Interviewer: The target is a bacterial 1-acyl-sn-glycerol-3-phosphate acyltransferase, a membrane lipid synthesis enzyme, and the binder is a nanobody of 114 residues, with both chains numbered sequentially from their first residue.
Target sequence: MTLTSHIIVLLAKMFSGFTVRWVDCQPDTCQRIYFANHTSHLDAVVLWSALPHEIRSLTRPVAAKDYWTGSWFKEHIARSFNALLIDRKEIKVHKSPIDIMIRQMGDLYSLIVFPEGSRSAGEEMSDFKSGLYYLGKKRPDLELVPVYIENLNRILPRGEVLPVPLLSCITIGAPIFLETGEPKADFLRRARQAVLQLKEV
Starting nanobody sequence: QVQLVESGGGLVQAGGSLRLSCAASGSISFIYRMGWYRQAPGKQRELVAAIYSDGDIEYADSVKGRFTLSRDNAKNTVYLQMNSLKPEDTAVYYCNVDSDDEYWGQGTQVTVSS

Structure prediction before any mutation:
């Protein structure tokens, strides 16, 4: 871990209080795909920062290239936590983000992904896009680890702002696998439910 | 706005061959998987053959060895070469593209007469 990444972790903890809980899952340096709901621009940094140092150093958040290359500051942050930036511009039938993700994982790195494809606009989590299914299909050996991220900013009521720093609650749950022969729609629904179930723990 | 243009269907005698093509165009951000499904009257739609972005190809057991899927990367087009056709291959063949969302062609009829 670089000095910059230590500073980012410290700053995230100082300005954004968060708790992390591991429920029916233990921290492990083995390759995993962590998949989480997405409601904030900072979810990738917060989740990555919440991982133990040994796991964090072997974990790459997947993020949109167009957002993270818009300024020098964003580019520096993305480089500091070794983000895997995906270009969403037109890609031909023989190139996909999954191919890039699989190649960049190799036999070493874990990933953080956000299968909704974009930040959720409402209170309810969006349906999961196909990417998580294809990751599971190409690497059926990997634990797929559901994560629920709760951002508490939206609870503050009318006309009053508490002076307390923002809180995020991160819950990491039991790994799942894509089952042999499981239809895509069934898997994505099951994966989405695995994340939702963590909201109530 | 994704458009799938299917062609190549028709009527053929048993033992004959047909070649289907499907060209994908429009606002496609990326493609995970592209290929062909078929649906005979009164039956459920079933996979025939599909190619993944990395080049891996999946065939239904019923067509393995008779059908060959290939692609033209420059044209975002997949081809299904169907050899040794049987009457049971008679169906509407649908092009399928899976990206973030799933897209289907309008279908092309393949009829194999005995």
């Amino acid at each position: 871990m670089t000095l910059t990444s230590h500073i980012i972790v410290l700053l995230a903890k100082m300005f954004s209080g968060f708790t992390v809980r591991w429920v029916d899952c233990q921290p492990d340096t083995c390759q995993r795909i962590y998949f989480a709901n997405h409601t904030s621009h900072l979810d990738a940094v917060v989740l990555w920062s919440a991982l133990p140092h040994e796991i964090r150093s072997l974990t790459r958040p997947v993020a949109a290239k167009d957002y993270w290359t818009g300024s020098w500051f964003k580019e520096h942050i993305a480089r500091s936590f070794n983000a895997l930036l995906i270009d969403r511009k037109e890609i031909k039938v023989h190139k996909s983000p999954i191919d890039i993700m699989i190649r960049q994982m190799g036999d070493l790195y874990s990933l953080i992904v956000f299968p909704e494809g974009s930040r959720s606009a409402g209170e309810e989590m969006s349906d999961f896009k196909s990417g998580l299914y294809y990751l599971g299909k190409k690497r059926p050996d990997l634990e797929l680890v559901p994560v629920y991220i709760e951002n508490l900013n939206r609870i503050l009521p009318r006309g009053e702002v508490l002076p307390v720093p923002l809180l995020s609650c991160i819950t990491i749950g039991a790994p799942i696998f894509l089952e042999t022969g499981e239809p895509k729609a069934d898997f994505l629904r099951r994966a989405r439910q695995a994340v939702l179930q963590l909201k109530e723990v | 706005q994704v458009q799938l243009v299917e062609s190549g269907g028709g009527l053929v005698q048993a033992g004959g061959s047909l070649r289907l093509s499907c060209a994908a165009s429009g606002s496609i951000s990326f493609i995970y998987r592209m290929g062909w499904y078929r649906q005979a009257p009164g039956k459920q739609r079933e996979l025939v053959a599909a190619i993944y972005s990395d080049g891996d190809i999946e065939y239904a057991d019923s067509v393995k060895g008779r059908f060959t899927l290939s692609r033209d990367n420059a044209k975002n087009t997949v081809y299904l070469q169907m050899n040794s056709l049987k009457p049971e291959d008679t169906a509407v063949y649908y092009c399928n593209v899976d990206s973030d969302d799933e897209y289907w062609g309008q279908g092309t009829q393949v009829t194999v007469s005995s």
How does the starting design sit?

Designer: It covers a patch made of the target's loop from Ile91 to Ser96 and the helices beside it. Three parts of the nanobody reach it. In CDR1, Phe30 rests on Ile91 and Pro97, Ile31 on Val93, and Tyr32 reaches Ser96, Ile98, Ser130, Gly131 and Tyr134. In CDR2, Tyr52 lies against Tyr134 and Lys137, Ser53 hydrogen-bonds with Ser96 and Asp99, and Asp54 and Asp56 form salt bridges with Lys138. In CDR3, Asp98 and Glu102 both pair with Lys184, while Asp101 pairs with Lys129. So the target offers a lysine-rich surface with an aromatic residue, Tyr134, in its midst.

Interviewer: How far can these statements be trusted?

Designer: Both the structures and the outcomes are computed, not measured: a structure prediction model scores each interface, and every effect on binding is inferred from that.

Interviewer: The first design carries two replacements, Ile28Lys in CDR1 and Asp98Asn in CDR3. What do the old residues do?

Designer: Ile28 only grazes the target's Ile91. Asp98 is busier: it hydrogen-bonds with Ser130 and Tyr134, and holds a salt bridge with Lys184. The double replacement comes out behind in the prediction, so the parent sequence is unchanged. Lys28 ends up near the target's Arg88 and Lys89, and Asn98 keeps hydrogen bonds to Tyr134 and Lys184 but has no charge to offer the lysine. Either change could contribute, and this design cannot separate them.

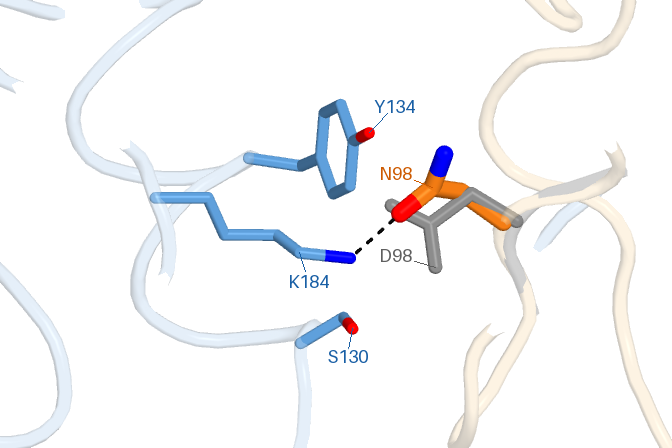
Close-up of Asp98Asn, with the old side chain in gray, the new one in orange and the target's Ser130, Tyr134 and Lys184 in blue. In every panel, a dashed line is a polar contact in that particular model; the text goes by what most predictions agree on, which may be fewer bonds.

Interviewer: What about Asp98Gly, alone?

Designer: The same contacts are at stake: the hydrogen bonds to Ser130 and Tyr134, and the salt bridge with Lys184. This one is predicted to impair binding severely, and it is dropped. The model finds no dependable placement for the altered nanobody, so there are no new contacts to read. Glycine has no side chain to replace any of those interactions, which is probably why the loss is so large.

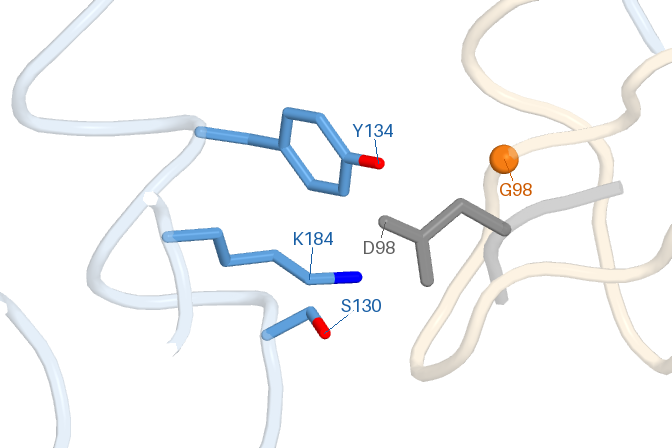
Close-up of Asp98Gly beside the target's Ser130, Tyr134 and Lys184.

Interviewer: Next is Ser29Pro, in CDR1.

Designer: Ser29 sits at the rim, lightly touching the target's Arg88, Glu90 and Ile91. The prediction is level with the parent sequence, which stays as it is. Pro29 makes the same light contacts, so a position this peripheral seems to have little influence.

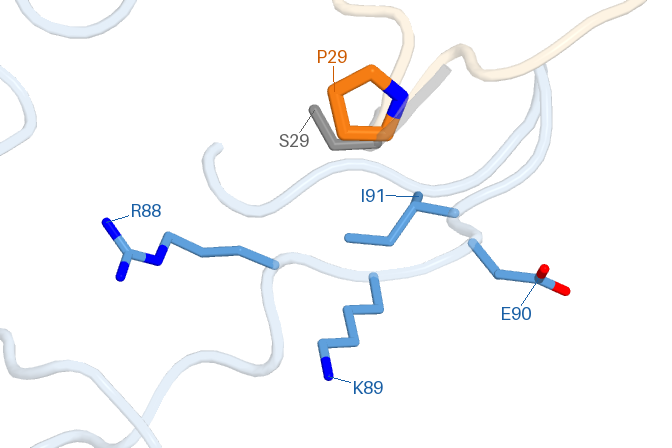
Close-up of Ser29Pro near the target's Arg88, Lys89, Glu90 and Ile91.

Interviewer: Asp54Val, in CDR2?

Designer: Asp54 has mixed surroundings. It forms a salt bridge with the target's Lys138 but also lies near Asp99, which carries the same negative charge. The replacement brings a predicted loss, and Asp54 stays. Val54 rests on Asp99, and the salt bridge from the neighboring Asp56 to Lys138 disappears as well. The likely reason is that valine removes the repulsion but cannot pair with the lysine.

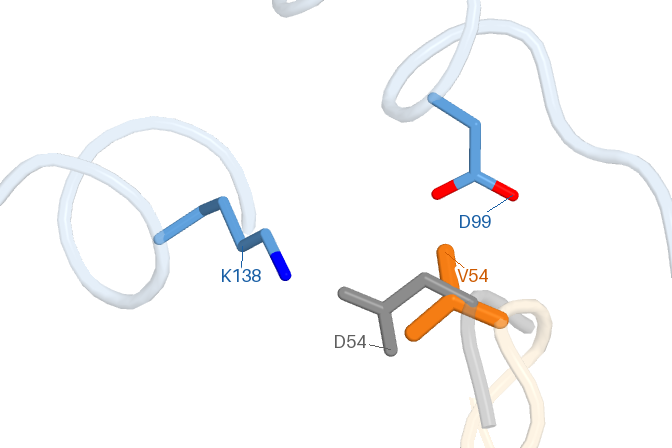
Close-up of Asp54Val with the target's Asp99 and Lys138.

Interviewer: Then Ser27Gly in CDR1, together with Asp98Asn again.

Designer: Ser27 has no lasting contact with the target, while Asp98 has the hydrogen bonds and the Lys184 salt bridge already described. The pair comes out behind in the prediction and is not kept. Asn98 again hydrogen-bonds with Tyr134 and Lys184, and the backbone of Asp100 gains a hydrogen bond to Ser130. The missing charge opposite Lys184 is a plausible cause, though Ser27Gly cannot be cleared on this evidence.

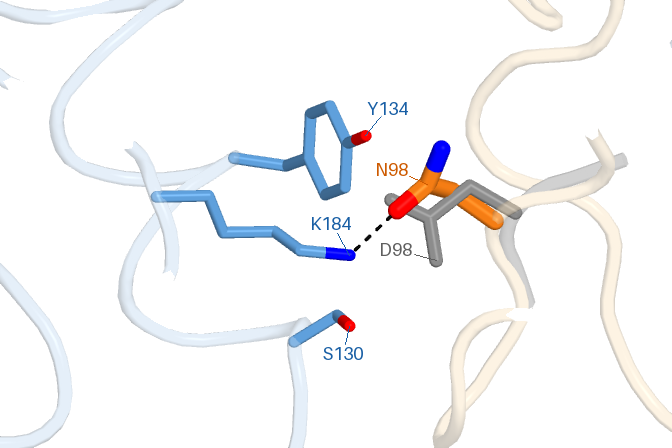
Close-up of Asp98Asn, from the design that also carries Ser27Gly, with the target's Ser130, Tyr134 and Lys184.

Interviewer: Asp101Glu, in CDR3, keeps the charge and lengthens the side chain.

Designer: Asp101 forms a salt bridge with the target's Lys129. The longer acid is a predicted gain, so Glu101 joins the parent sequence. Oddly, Glu101 itself has no lasting contact. Elsewhere, the nanobody's Glu58 now pairs with Lys137, and the backbone of Ile31 bonds to that of Val93, but Ser99 loses its backbone hydrogen bond to Ser130. The contacts do not clearly explain the improvement.

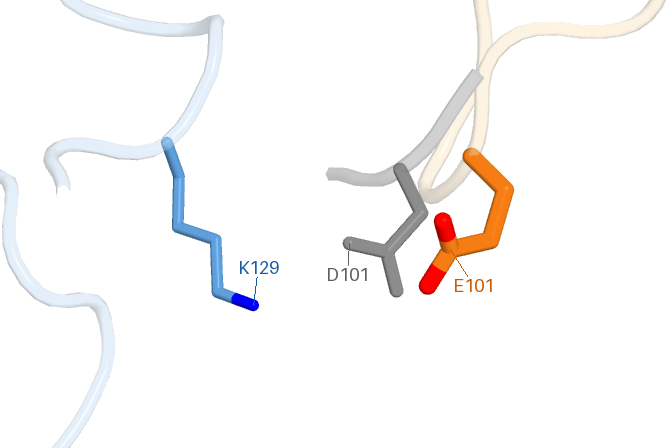
Close-up of Asp101Glu with the target's Lys129.

Interviewer: With Glu101 in place, the next replacement is Ile31Thr, in CDR1.

Designer: Ile31 rests on the target's Val93 and shares a backbone-to-backbone hydrogen bond with it. Thr31 is predicted to improve binding and is carried forward. Its backbone now bonds with those of both Val93 and Lys95, and its side chain adds a hydrogen bond to the backbone of Val93. The backbone of Ser53 also gains a hydrogen bond to Lys95. A small side chain that can hydrogen-bond seems to suit this exposed loop better than a purely greasy one.

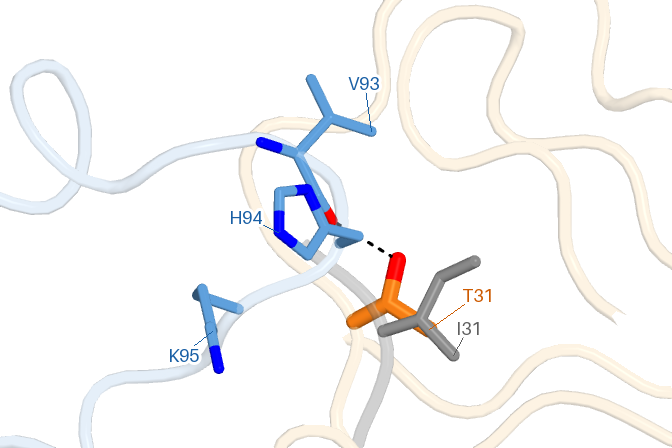
Close-up of Ile31Thr with the target's Val93, His94 and Lys95.

Interviewer: Tyr52Arg, in CDR2?

Designer: Tyr52 lies against the target's Tyr134 and Lys137. With arginine there, the design comes out far behind in the prediction, and Tyr52 stays. The model no longer settles on a placement. Arginine gives up the aromatic ring and brings positive charge towards Lys137 and Lys138, which probably repel it.

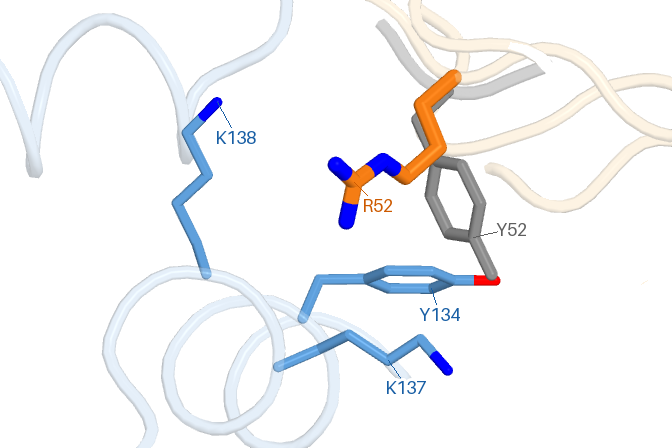
Close-up of Tyr52Arg with the target's Tyr134, Lys137 and Lys138.

Interviewer: Back to position 31, now with a large side chain: Thr31Trp.

Designer: Thr31 has its backbone bonds to Val93 and Lys95, its side-chain bond to the backbone of Val93, and contact with His94. The predicted loss is large, and threonine remains. Trp31 rests on Val93 and still hydrogen-bonds to its backbone, but both backbone-to-backbone bonds are gone, as is the one from Ser53 to Lys95. Tryptophan is probably too bulky to let the two chains run this close.

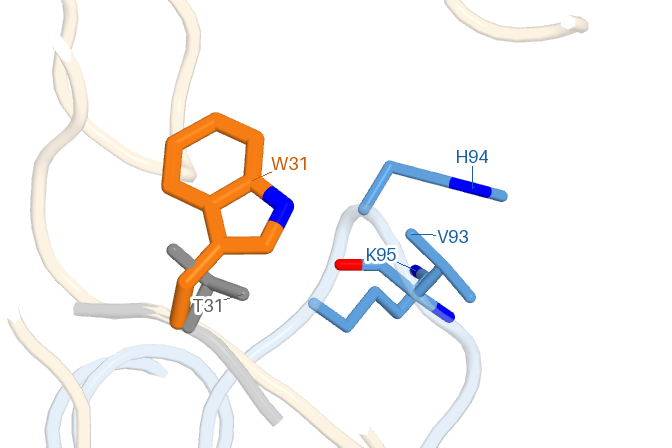
Close-up of Thr31Trp with the target's Val93, His94 and Lys95.

Interviewer: Ser53Val, in CDR2?

Designer: Ser53 hydrogen-bonds with the target's Ser96 and Asp99, and its backbone bonds to Lys95. Valine is predicted to impair binding badly, so the parent sequence holds. Val53 touches His94, Lys95 and Ser96 but makes none of those hydrogen bonds. It is similar in size but cannot hydrogen-bond through its side chain, which likely leaves polar groups on the target unsatisfied.

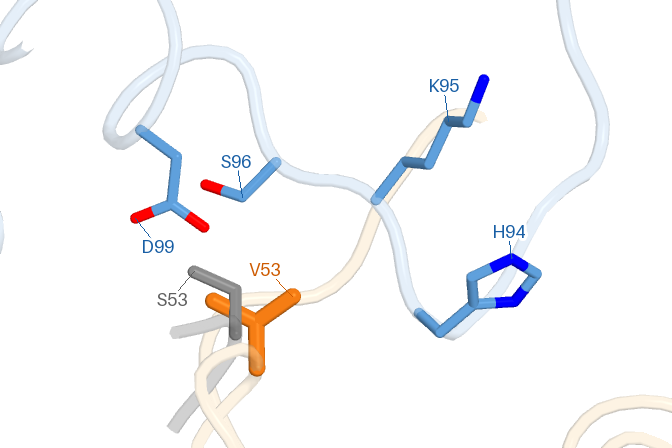
Close-up of Ser53Val with the target's His94, Lys95, Ser96 and Asp99.

Interviewer: Position 52 again, with a neutral side chain this time: Tyr52Gln.

Designer: The tyrosine still lies against Tyr134 and Lys137. Glutamine, too, comes out far behind in the prediction and is set aside. Gln52 gains a hydrogen bond to Lys138 but loses both of the old contacts, and Arg33 of the nanobody drifts close to the like-charged Lys137. Since a neutral residue also does badly, the missing aromatic ring is the likelier common cause.

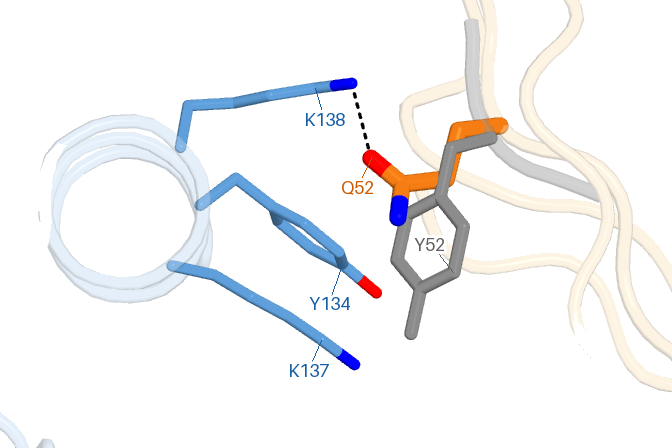
Close-up of Tyr52Gln with the target's Tyr134, Lys137 and Lys138.

Interviewer: Tyr32Lys, in CDR1?

Designer: Tyr32 has the widest reach of any residue here, touching the target's Ser96, Ile98, Ser130, Gly131 and Tyr134. Losing it is a large predicted loss, and the replacement goes no further. No reliable placement emerges for the lysine version. A flexible, charged chain is a poor substitute for a broad ring against this mixed surface.

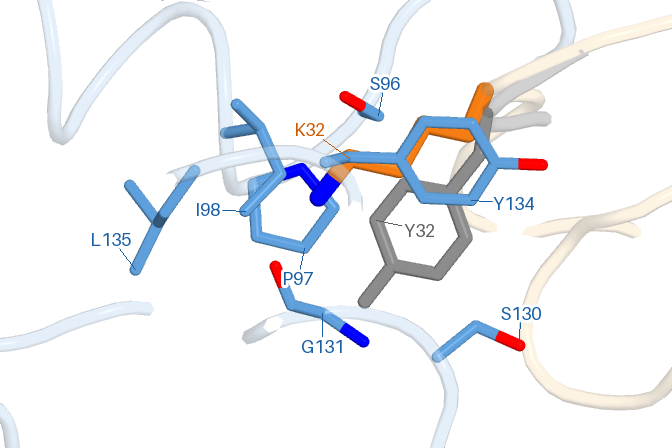
Tyr32Lys laid onto the earlier design's pose, near the target's Ser96, Pro97, Ile98, Ser130, Gly131, Tyr134 and Leu135.

Interviewer: And Thr31Tyr, which is large but has a hydroxyl group?

Designer: Thr31 still makes the bonds to Val93 and Lys95 described earlier. Tyrosine comes out behind in the prediction, though less severely than tryptophan, so threonine stays. Tyr31 lies against Val93 and His94 and keeps the backbone bond to Val93, but loses the one to Lys95 and the side-chain bond. Ser53 also loses its hold on Lys95. Size again looks like the problem.

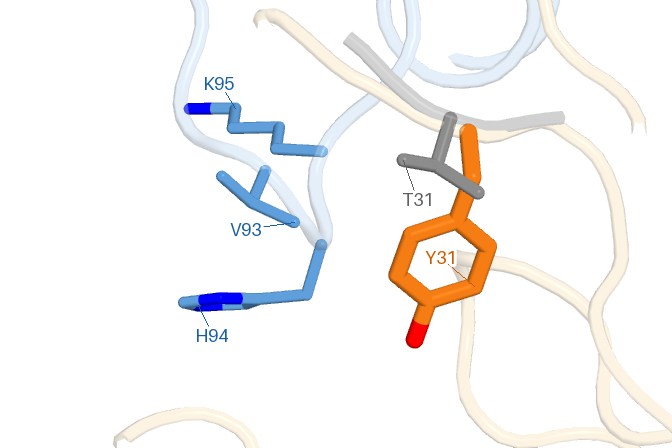
Close-up of Thr31Tyr with the target's Val93, His94 and Lys95.

Interviewer: Now a pair: Arg33Ser in CDR1 with Asp54Trp in CDR2.

Designer: Arg33 hydrogen-bonds with the target's Tyr134 and lies against it, but sits near the like-charged Lys184. Asp54 pairs with Lys138. Together the replacements are a predicted gain, and both enter the parent sequence. Ser33 keeps the contact and hydrogen bond with Tyr134. Trp54 spreads over Ile98, Tyr134, Lys137 and Lys138, and its backbone bonds to Asp99. The salt bridges to Lys138 are lost, so the broad aromatic contact may be what compensates. Relief of the repulsion at Lys184 may help too, and the two effects cannot be told apart.

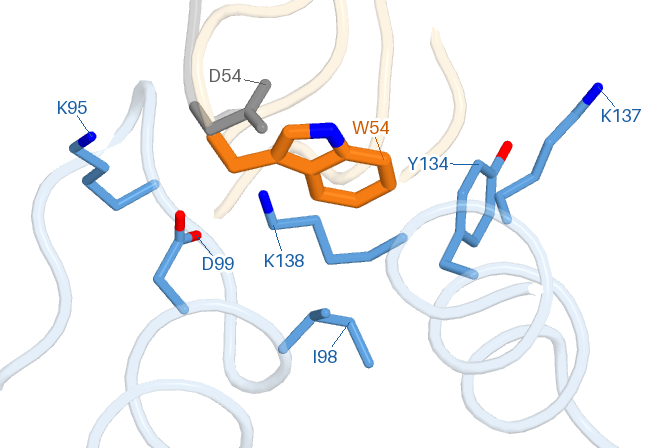
Close-up of Asp54Trp with the target's Lys95, Ile98, Asp99, Tyr134, Lys137 and Lys138.

Interviewer: With Ser33 and Trp54 in place, Phe30Gln comes next, in CDR1.

Designer: Phe30 rests on the target's Arg88, Ser96 and Pro97. Glutamine is predicted to impair binding strongly and is not adopted. Gln30 still touches Ser96 and Pro97, but Arg88 is lost, and so are Thr31's backbone and side-chain bonds to Val93. A polar chain probably covers this spot less well than a greasy ring.

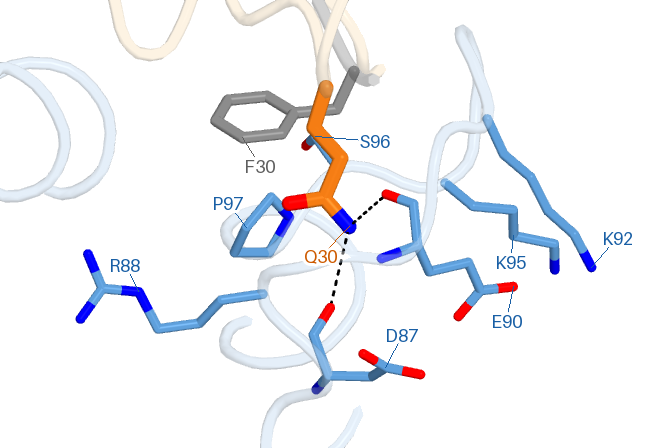
Close-up of Phe30Gln with the target's Asp87, Arg88, Glu90, Lys92, Lys95, Ser96 and Pro97.

Interviewer: Another pair: Tyr32Leu and Asp98Asn.

Designer: Tyr32 has its five target neighbors, and Asp98 has its hydrogen bond to Tyr134 and salt bridge with Lys184. The double replacement comes out far behind in the prediction, and both old residues stay. The model gives no trustworthy placement. Leucine is greasy but lacks a ring, and asparagine lacks the charge, so either could be at fault.

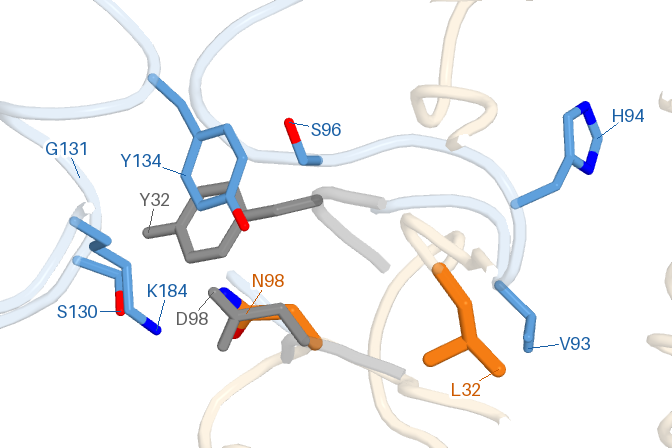
Tyr32Leu and Asp98Asn laid onto the earlier design's pose, near the target's Val93, His94, Ser96, Ser130, Gly131, Tyr134 and Lys184.

Interviewer: Ser53Lys, in CDR2?

Designer: Ser53 holds Ser96, Asp99 and, through its backbone, Lys95. Lysine brings a large predicted loss, and serine is retained. Lys53 reaches the backbone of Val93 and rests on Asp99, but the earlier hydrogen bonds go, along with Thr31's bonds to Val93. As valine does no better, the position seems to need a side chain that is both small and polar.

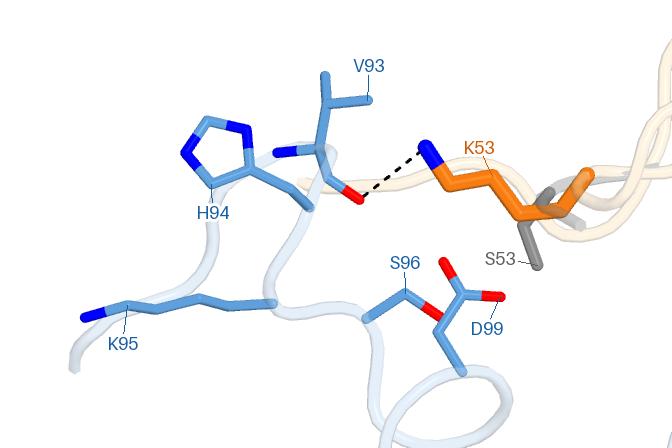
Close-up of Ser53Lys with the target's Val93, His94, Lys95, Ser96 and Asp99.

Interviewer: And Phe30Met in CDR1 with Glu102Tyr in CDR3?

Designer: Phe30 covers Arg88, Ser96 and Pro97, while Glu102 forms a salt bridge with Lys184. The pair is predicted to impair binding greatly, and neither is kept. Met30 touches only Pro97, and Tyr102 rests on Lys184 without a charge to pair with it. Both the lost ring and the lost acid are plausible causes, and the design does not isolate them.

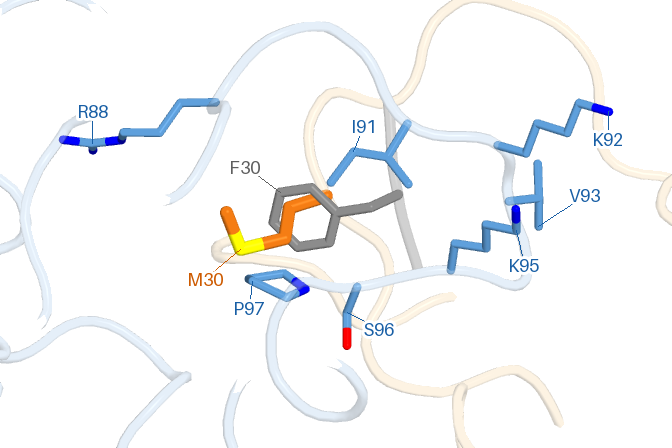
Close-up of Phe30Met with the target's Arg88, Ile91, Lys92, Val93, Lys95, Ser96 and Pro97.

Interviewer: Which design finishes on top?

Designer: The one with Ile31Thr, Arg33Ser, Asp54Trp and Asp101Glu. It comes out far ahead of the starting design in the prediction, with a confidently modelled interface. Whether it binds in reality is unknown.
Final nanobody sequence: QVQLVESGGGLVQAGGSLRLSCAASGSISFTYSMGWYRQAPGKQRELVAAIYSWGDIEYADSVKGRFTLSRDNAKNTVYLQMNSLKPEDTAVYYCNVDSDEEYWGQGTQVTVSS

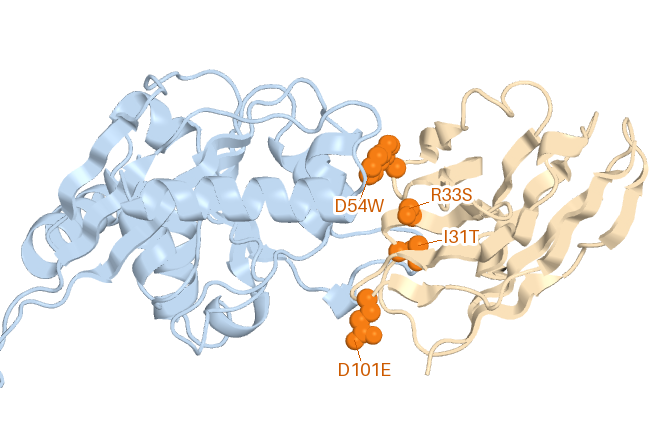
The whole final complex, with the target in pale blue, the nanobody in pale orange and the side chains that differ from the start as orange spheres.

Interviewer: So what does this target want from a binder?

Designer: The predictions favor aromatic rings at three nanobody positions: Phe30 over Arg88, Ser96 and Pro97, Tyr32 in the middle, and Tyr52 against Tyr134 and Lys137. No other aromatic residue is tried at these three. Trp54 also looks useful, though it arrives together with Ser33.

Beside the target's loop, they favor small, polar residues. Thr31 and Ser53 let the chains sit close and hydrogen-bond, while bulk at 31, or either valine or lysine at 53, is costly.

Opposite Lys184, they favor acid. Glycine at 98 does great harm, and asparagine appears only in designs that fall behind, always with a partner. Glu102 probably helps in the same way, but it is tested only alongside Phe30Met. Glu101 is favored without a clear reason, and position 29 tolerates proline.

What to avoid follows from that: extra positive charge facing the target's lysines, loss of the central rings, and large side chains against the loop at position 31.